Mutating a nanobody against a bacterial XRE family transcriptional regulator

The target was a bacterial XRE family transcriptional regulator, possibly a single domain of it: MTNERYTNVWDAIEGQPAEAGNMKLRSELMIALKQRIAQLELSQARAAQRLGVAQPRVSDLLRGKINLFGLDALANMAAAVGLRVDLSRCTHPHDA

The starting nanobody, numbered sequentially along the chain, was: QVQLQESGGGLVQAGGSLRLSCAASGSTSNIYWMGWYRQAPGKQRELVAAIDTDGDTDYANSVKGRFTISRDNAANTVYLQMNSLKPEDTAVYYCNVITGPYGSDEKQYWGQGTQVTVSS

The two are predicted to dock like this:
Amino acid sequence: MTNERYTNVWDAIEGQPAEAGNMKLRSELMIALKQRIAQLELSQARAAQRLGVAQPRVSDLLRGKINLFGLDALANMAAAVGLRVDLSRCTHPHDA
Amino acid sequence: QVQLQESGGGLVQAGGSLRLSCAASGSTSNIYWMGWYRQAPGKQRELVAAIDTDGDTDYANSVKGRFTISRDNAANTVYLQMNSLKPEDTAVYYCNVITGPYGSDEKQYWGQGTQVTVSS
């Protein structure tokens, strides 16, 4: 059986835009959190305190283990360190 | 829904060794991190060592080179080999597990604690 709707991998992924958008937001939040922790010069123990999470979860964050983190967890951590989420990437490109 | 049973604590002379064990039972399929925290009287609980399902480890700086964490994923059991023990290692040691995936609520479980006392 051929999958003609998927002329490439991106066509298959576009069939589930909510999951792709969620993954992209989670990836962006994790990068921003890692940068914020470095900017504030926090040890993993102090980062855990600041973020309100167990210290091993900071290790997971710094190692980029995206599949472990839900968007809600990342949003709470971002708020705890004063990050603003830019939602303009989630709107239609034609708004520009 | 995860129960933890620690063993292996006790009294030991400085320079000696102990091996702690912690077996997890119950709803164990989502356990991601297993590890040990310790708390001395009047001090805050601190991470000693933790190991995840991939074998990645975290150690407190004060125990690096002296303590070794390992786990048996099939038995849901974590071990802490403590060598070259010092009086400042005296504390109640608590087994800890963290389940994934991570949502807004942190899901972690604690053992009852086991006393480790290092005499000079």

All structures and binding outcomes here were predicted by computation, and none was measured.

The first mutant combined D58S in CDR2 with S104K in CDR3, and predicted affinity was about unchanged. The binder's Asp58 had hydrogen-bonded to target Ser59 and formed a salt bridge with target Arg63, whereas serine only grazed target Gln44. Position 104 lost its backbone hydrogen bond to target Asp72. These polar contacts seemed dispensable, and the starting design remained the parent sequence.

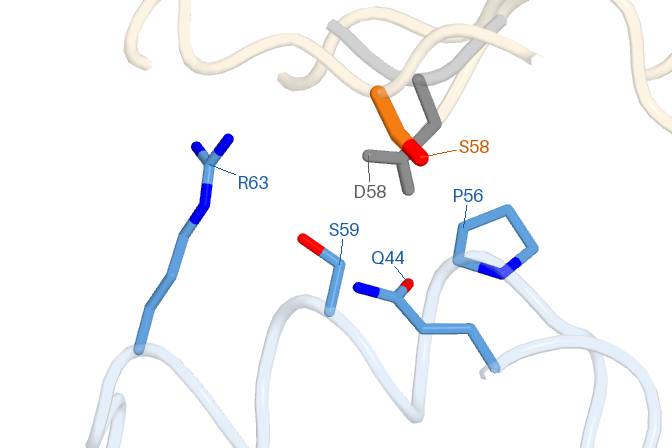
D58S is shown with target Gln44, Pro56, Ser59 and Arg63, the old side chain in gray, the new in orange and the target residues in blue. The close-ups each come from a single predicted structure, whose polar contacts are dashed; the text goes by what most predictions agree on, which may be fewer bonds.

I98V and P101M, both in CDR3, left predicted binding much the same and were not kept. The smaller Val98 lay against target Ala54 instead of Pro56. Where the binder's Pro101 had brushed target Asn67 and Leu68, methionine packed against Leu68 and made a backbone hydrogen bond to target Arg57. Losses elsewhere, including the salt bridge from binder Asp54 to target Lys65, may have offset that gain.

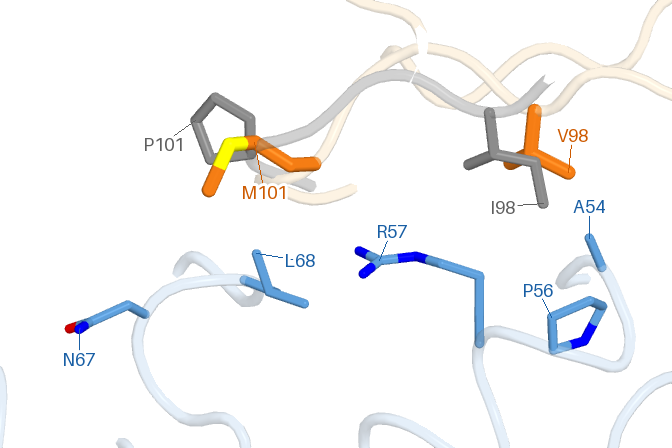
P101M and I98V are shown with target Ala54, Pro56, Arg57, Asn67 and Leu68.

With T57Q in CDR2 and Y102H in CDR3, predicted affinity was higher, and this mutant became the parent sequence. The contacts did not explain why. Binder Thr57 had made a backbone hydrogen bond to target Arg63, which glutamine hardly reached in this model. Binder Tyr102 had rested against target Leu68 and Phe69, while histidine only skimmed Leu68. Neither mutation was tried alone, so neither could take the credit.

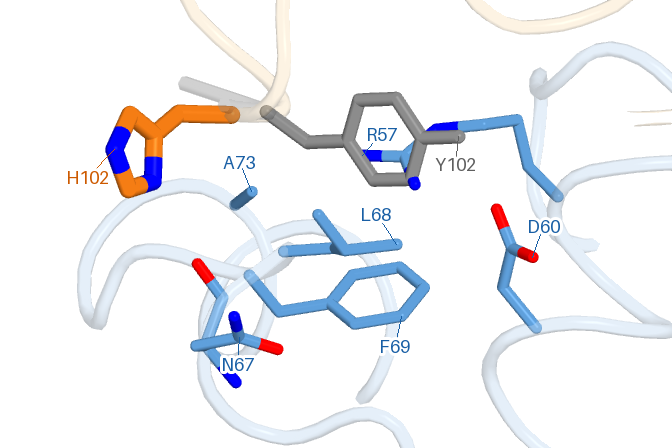
Y102H is shown with target residues including Asn67, Leu68 and Phe69.

D56N in CDR2 made little difference to predicted affinity and was set aside. Asparagine preserved the packing against target Arg63 but, being neutral, gave up the salt bridge to target Lys65. The charge here appeared expendable, perhaps because binder Asp52 and Asp54 also paired with that lysine.

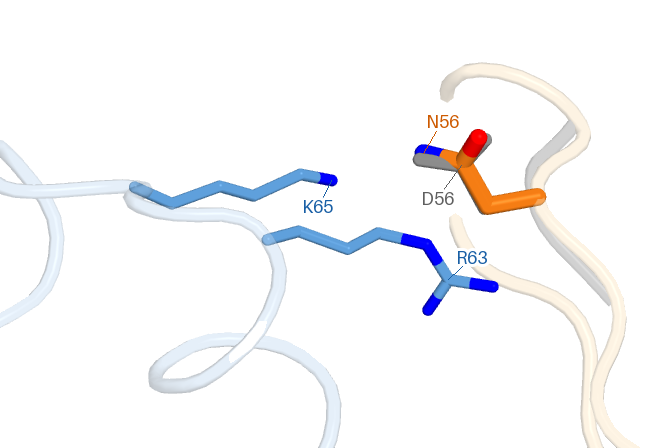
D56N is shown with target Arg63 and Lys65.

Q57A together with E106Q was predicted to weaken binding, so the parent sequence stood. Binder Ala57 made a backbone hydrogen bond to target Arg63. In CDR3, Gln106 still lay against target Arg57 but lacked the glutamate's salt bridge. Losing that charge pair was one possible cause, though the double mutant could not establish it.

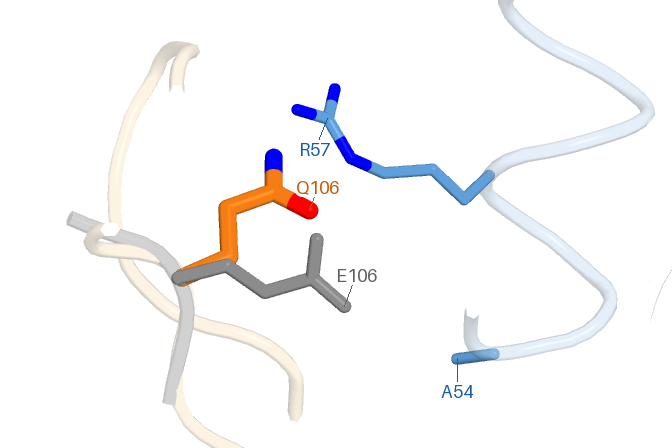
E106Q is shown with target Ala54 and Arg57.

Pairing Y32G in CDR1 with E106S gave about the same predicted affinity, and neither was adopted. Glycine removed the tyrosine's hydrogen bond to target Lys65 and its packing against target Leu68, while binder Ser106 scarcely reached target Arg57. A salt bridge gained between binder Asp56 and target Arg63 may have compensated. Since the Glu106 salt bridge vanished here too, its loss alone was a poor explanation for the previous mutant.

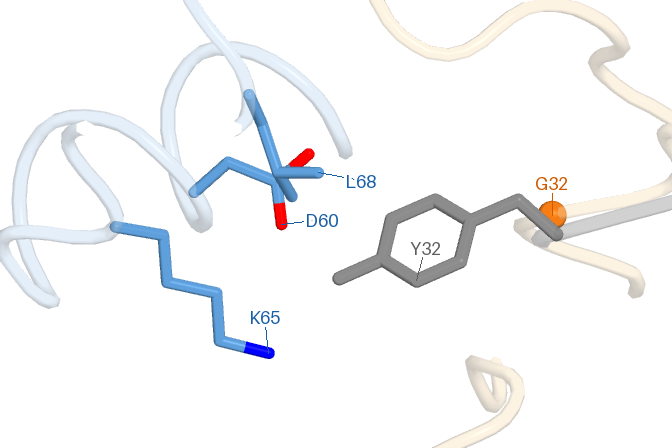
Y32G is shown with target Asp60, Lys65 and Leu68.

D52E in CDR2 made predicted binding far weaker and was rejected. Binder Asp52 had formed a salt bridge with target Lys65 while sitting close to the like-charged target Asp60. The mutant could not be placed reliably on the target, leaving no new contacts to interpret. With the charge conserved, the likely trouble was that one extra methylene did not fit this arrangement.

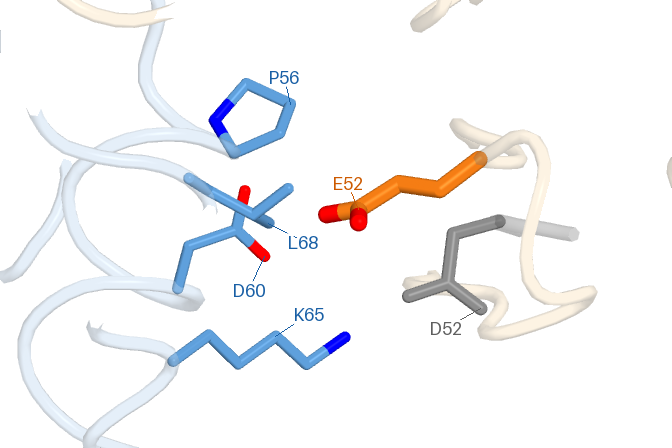
D52E is shown with target Pro56, Asp60, Lys65 and Leu68.

The CDR3 mutant Q108R was much less likely to bind, by the model, and was dropped. Glutamine had packed against target Ala54, and with arginine no dependable binding mode emerged. A longer, positive side chain may have been hard to accommodate on a surface that already carried target Arg57.

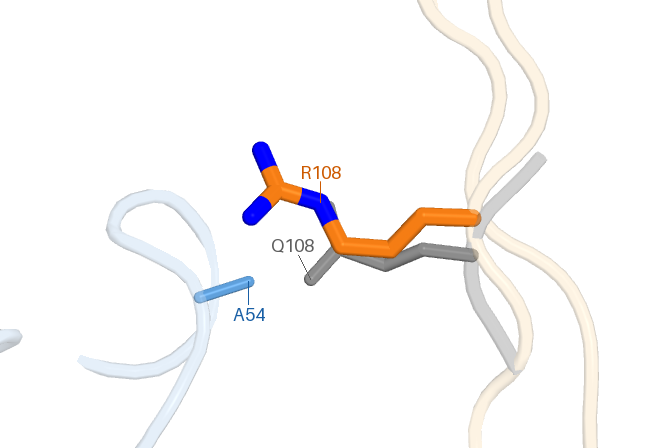
Q108R is shown with target Ala54.

Predicted affinity was lower for W33I in CDR1 with I98H, and the pair was discarded. Binder Trp33 had covered target Pro56 and Asp60 and hydrogen-bonded to the latter. Isoleucine packed against target Pro56 and Arg57 but had no side-chain donor for Asp60. Binder His98 lost the contact with Pro56 and only brushed target Ala54 and Arg57. Either the missing hydrogen bond or poorer nonpolar packing could have been responsible.

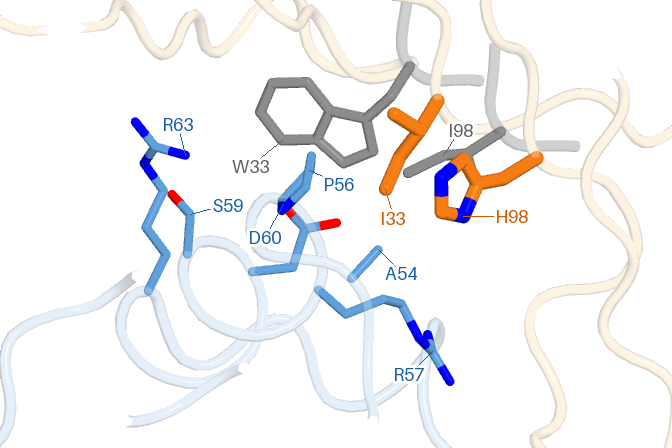
W33I and I98H are shown with target residues including Ala54, Pro56, Arg57 and Asp60.

D52Y was predicted to weaken binding greatly, and the aspartate stayed. Tyrosine put a bulky neutral ring in place of the carboxylate that had paired with target Lys65, and the modelled complex was too uncertain to read. Taken with D52E, this suggested that the site needed a short side chain, probably an acidic one.

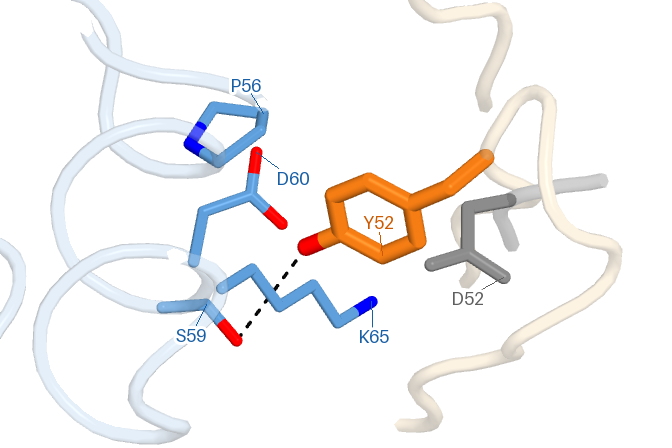
D52Y is shown with target Pro56, Ser59, Asp60 and Lys65.

Predicted binding held steady with D58E, which was not carried forward. Glutamate kept both the hydrogen bond to target Ser59 and the salt bridge to target Arg63, and added packing against Ser59. The lengthening that had been so costly at binder position 52 was tolerated here, presumably because there was more room.

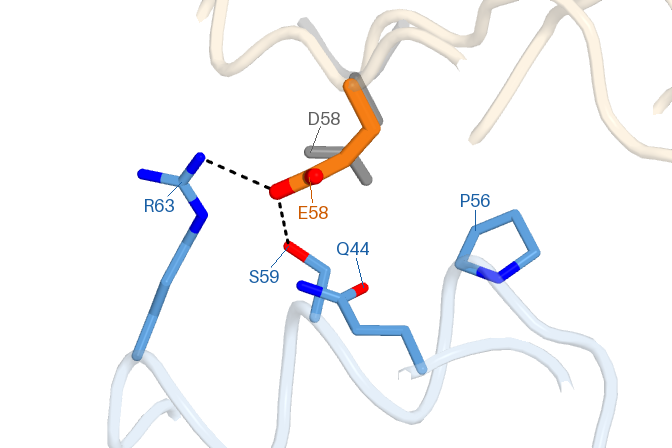
D58E is shown with target Gln44, Pro56, Ser59 and Arg63.

Combining D54L in CDR2 with P101D lowered predicted affinity, and the parent sequence was retained. Leucine could not replace the salt bridge from binder Asp54 to target Lys65, and aspartate lost the packing that proline made against target Leu68 in this parent. Neither new residue held a steady contact. Each seemed mismatched to its old partner, one nonpolar where a charge had served and the other the reverse, but their effects could not be separated.

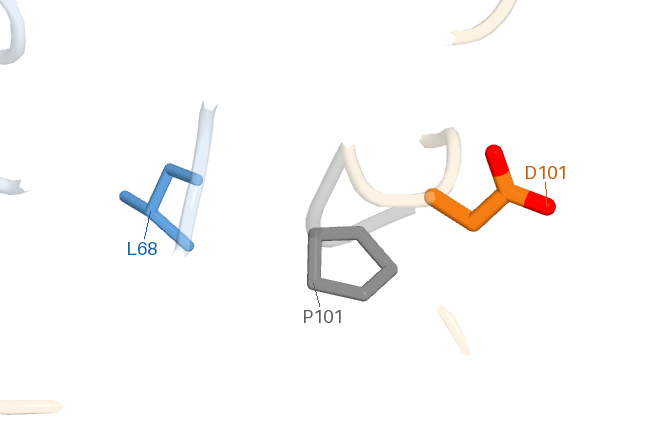
P101D is shown with target Leu68.

The mutant carrying W33Y and D54Q had weaker predicted binding and was not kept. Binder Tyr33 preserved the tryptophan's contacts with target Pro56 and Asp60, including the hydrogen bond, and also reached target Arg57. Binder Gln54 met target Lys65 with a hydrogen bond and packing instead of a salt bridge, while binder Tyr32 lost its hold on Lys65 and Leu68. Retaining similar contacts was apparently not enough, although either mutation could have been at fault.

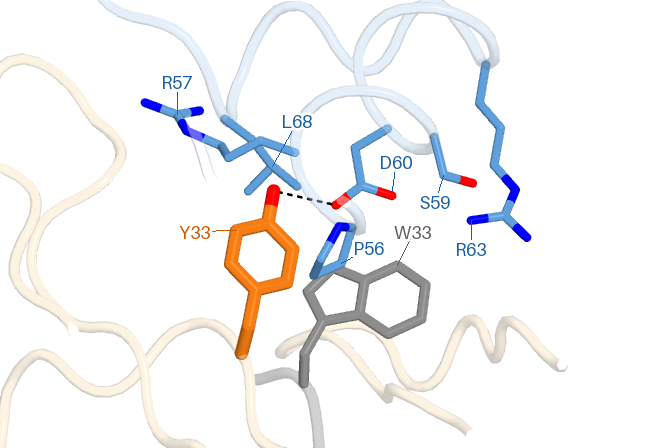
W33Y is shown with target residues including Pro56, Arg57 and Asp60.

D52L with I98L gave far lower predicted affinity, and both were rejected. In the parent sequence, Asp52 had paired with target Lys65 and Ile98 had rested on target Pro56, but the mutant had no trustworthy placement. The other substitutions at position 52 made the loss of aspartate the likelier cause.

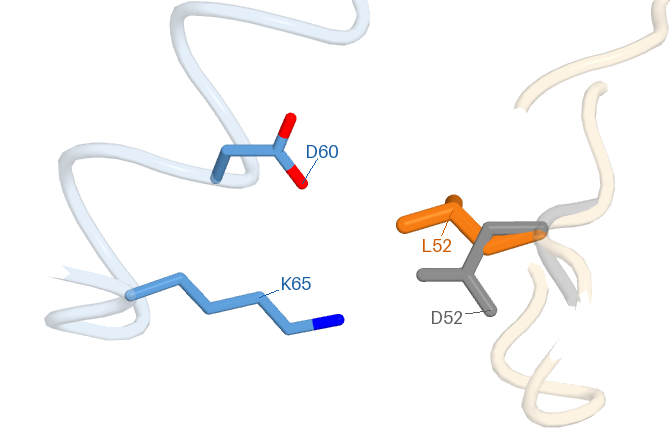
D52L is shown with target Asp60 and Lys65, the mutant laid onto the pose of the parent sequence.

By the model, P101Q with Q108H made the nanobody far less likely to bind, and the pair was dropped. The original proline and glutamine had packed against target Leu68 and Ala54, respectively, and the new complex was too uncertain to say what replaced those contacts. The result echoed Q108R, although a polar side chain at 101 might also have contributed.

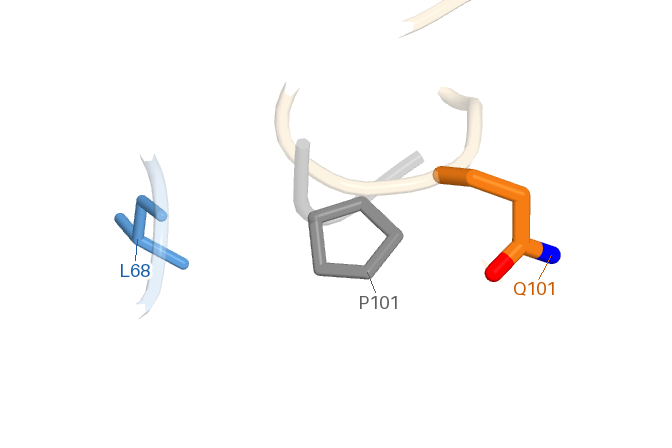
P101Q is shown with target Leu68.

P101I was predicted to strengthen binding and joined T57Q and Y102H in the parent sequence. Isoleucine kept the proline's contact with target Leu68 and added both packing and a backbone hydrogen bond to target Arg57. Binder Ile98 also gained contact with target Ala54, while binder Tyr32 lost its hydrogen bond to target Lys65. Replacing proline frees a backbone amide, and a branched hydrocarbon suits both a leucine and the aliphatic stem of an arginine. Methionine, alongside I98V in an earlier parent, had also made a backbone bond without a net gain, so the extra packing against Arg57 may have mattered.

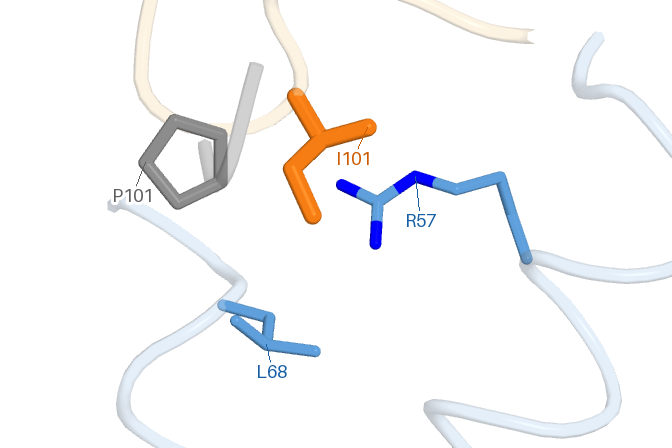
P101I is shown with target Arg57 and Leu68.

Predicted binding was far weaker with D58Y, which was discarded. Tyrosine exchanged the aspartate's bonds to target Ser59 and Arg63 for a hydrogen bond to target Gln55. Over in CDR3, Ile101 and Glu106 stopped packing against target Arg57, and Gln108 came away from target Ala54. Because serine and glutamate had been tolerated at 58, the ring's bulk shifting the interface seemed a better explanation than the lost charge.

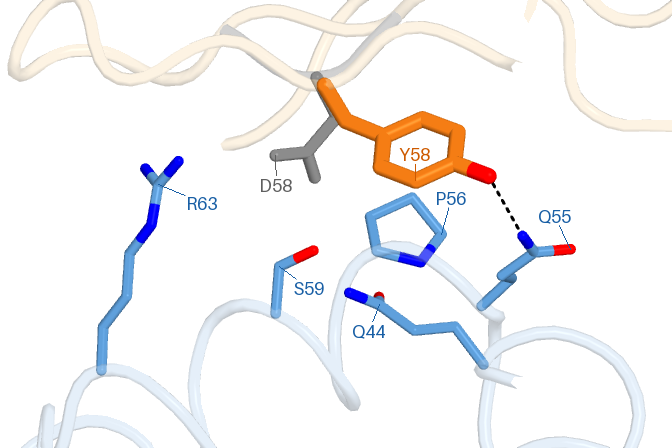
D58Y is shown with target Gln44, Gln55, Pro56, Ser59 and Arg63.

I98L with D105N, both in CDR3, left predicted affinity about level, and the parent sequence stayed as it was. Leucine kept the contact with target Ala54 and traded target Pro56 for Arg57. Binder residue 105 had no lasting contact as either aspartate or asparagine. This tolerance of leucine supported blaming D52L for the earlier result with D52L and I98L.

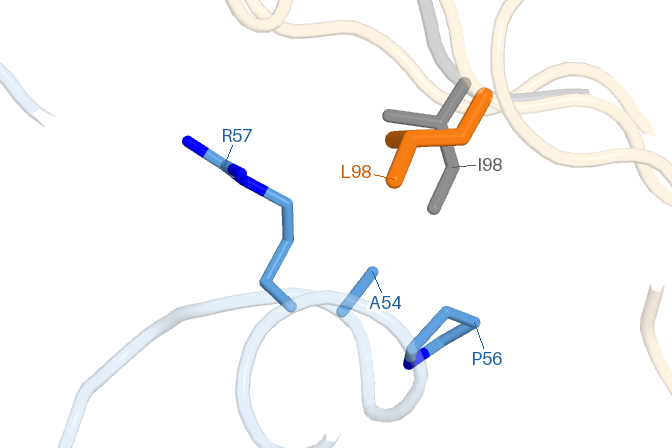
I98L is shown with target Ala54, Pro56 and Arg57.

I101D combined with Q108D sharply lowered predicted affinity and was not adopted. Neither aspartate engaged the target steadily, so position 101 lost target Arg57 and Leu68, and position 108 lost target Ala54. Short carboxylates are costly to strip of water and probably suited these packing sites poorly, even with an arginine available as a partner.

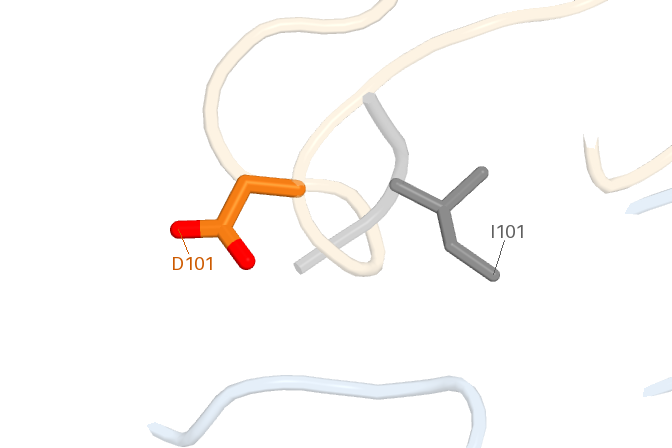
I101D is shown with the old binder laid onto the new pose and no target residue close enough to draw.

The best design overall carried T57Q, Y102H and P101I: QVQLQESGGGLVQAGGSLRLSCAASGSTSNIYWMGWYRQAPGKQRELVAAIDTDGDQDYANSVKGRFTISRDNAANTVYLQMNSLKPEDTAVYYCNVITGIHGSDEKQYWGQGTQVTVSS

Its predicted binding was far stronger than that of the starting nanobody, and its interface was modelled with moderate confidence. In this complex, binder Gln57 made a backbone hydrogen bond to target Arg63, and binder His102 hydrogen-bonded to the backbone of target Asn67 and packed against Leu68.

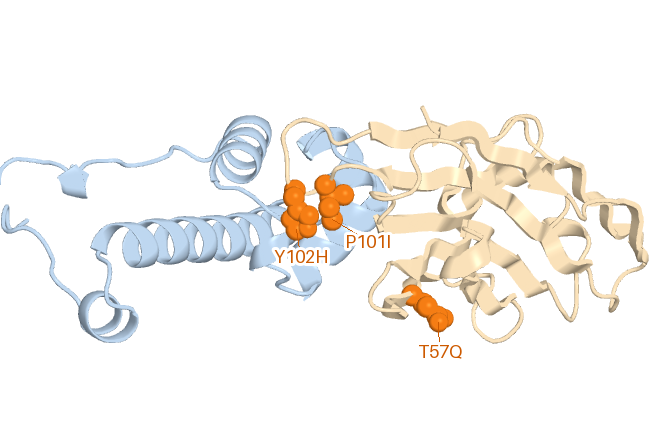
The whole final complex is shown with the target in pale blue, the binder in pale orange and the side chains that differ from the start as orange spheres.

Taken together, the predictions favored an acidic CDR2 facing the target's Lys65 and Arg63. Binder Asp52 looked the most exacting, since even glutamate was very costly. Asp54 seemed worth keeping, though it was changed only in double mutants, while position 56 accepted asparagine and position 58 accepted glutamate or, in a double mutant, serine. In CDR1, no tested alternative improved on Trp33 over target Pro56 and Asp60.

In CDR3, the predictions favored an aliphatic residue at 98 near target Ala54 and Pro56, isoleucine at 101 against target Arg57 and Leu68, and glutamine at 108 beside target Ala54. Binder His102 was favored as a pair with Gln57. They argued against larger side chains at 52, a bulky ring at 58 and arginine at 108, and, on the evidence of double mutants, against polar or acidic residues at 101 and other replacements for Gln108.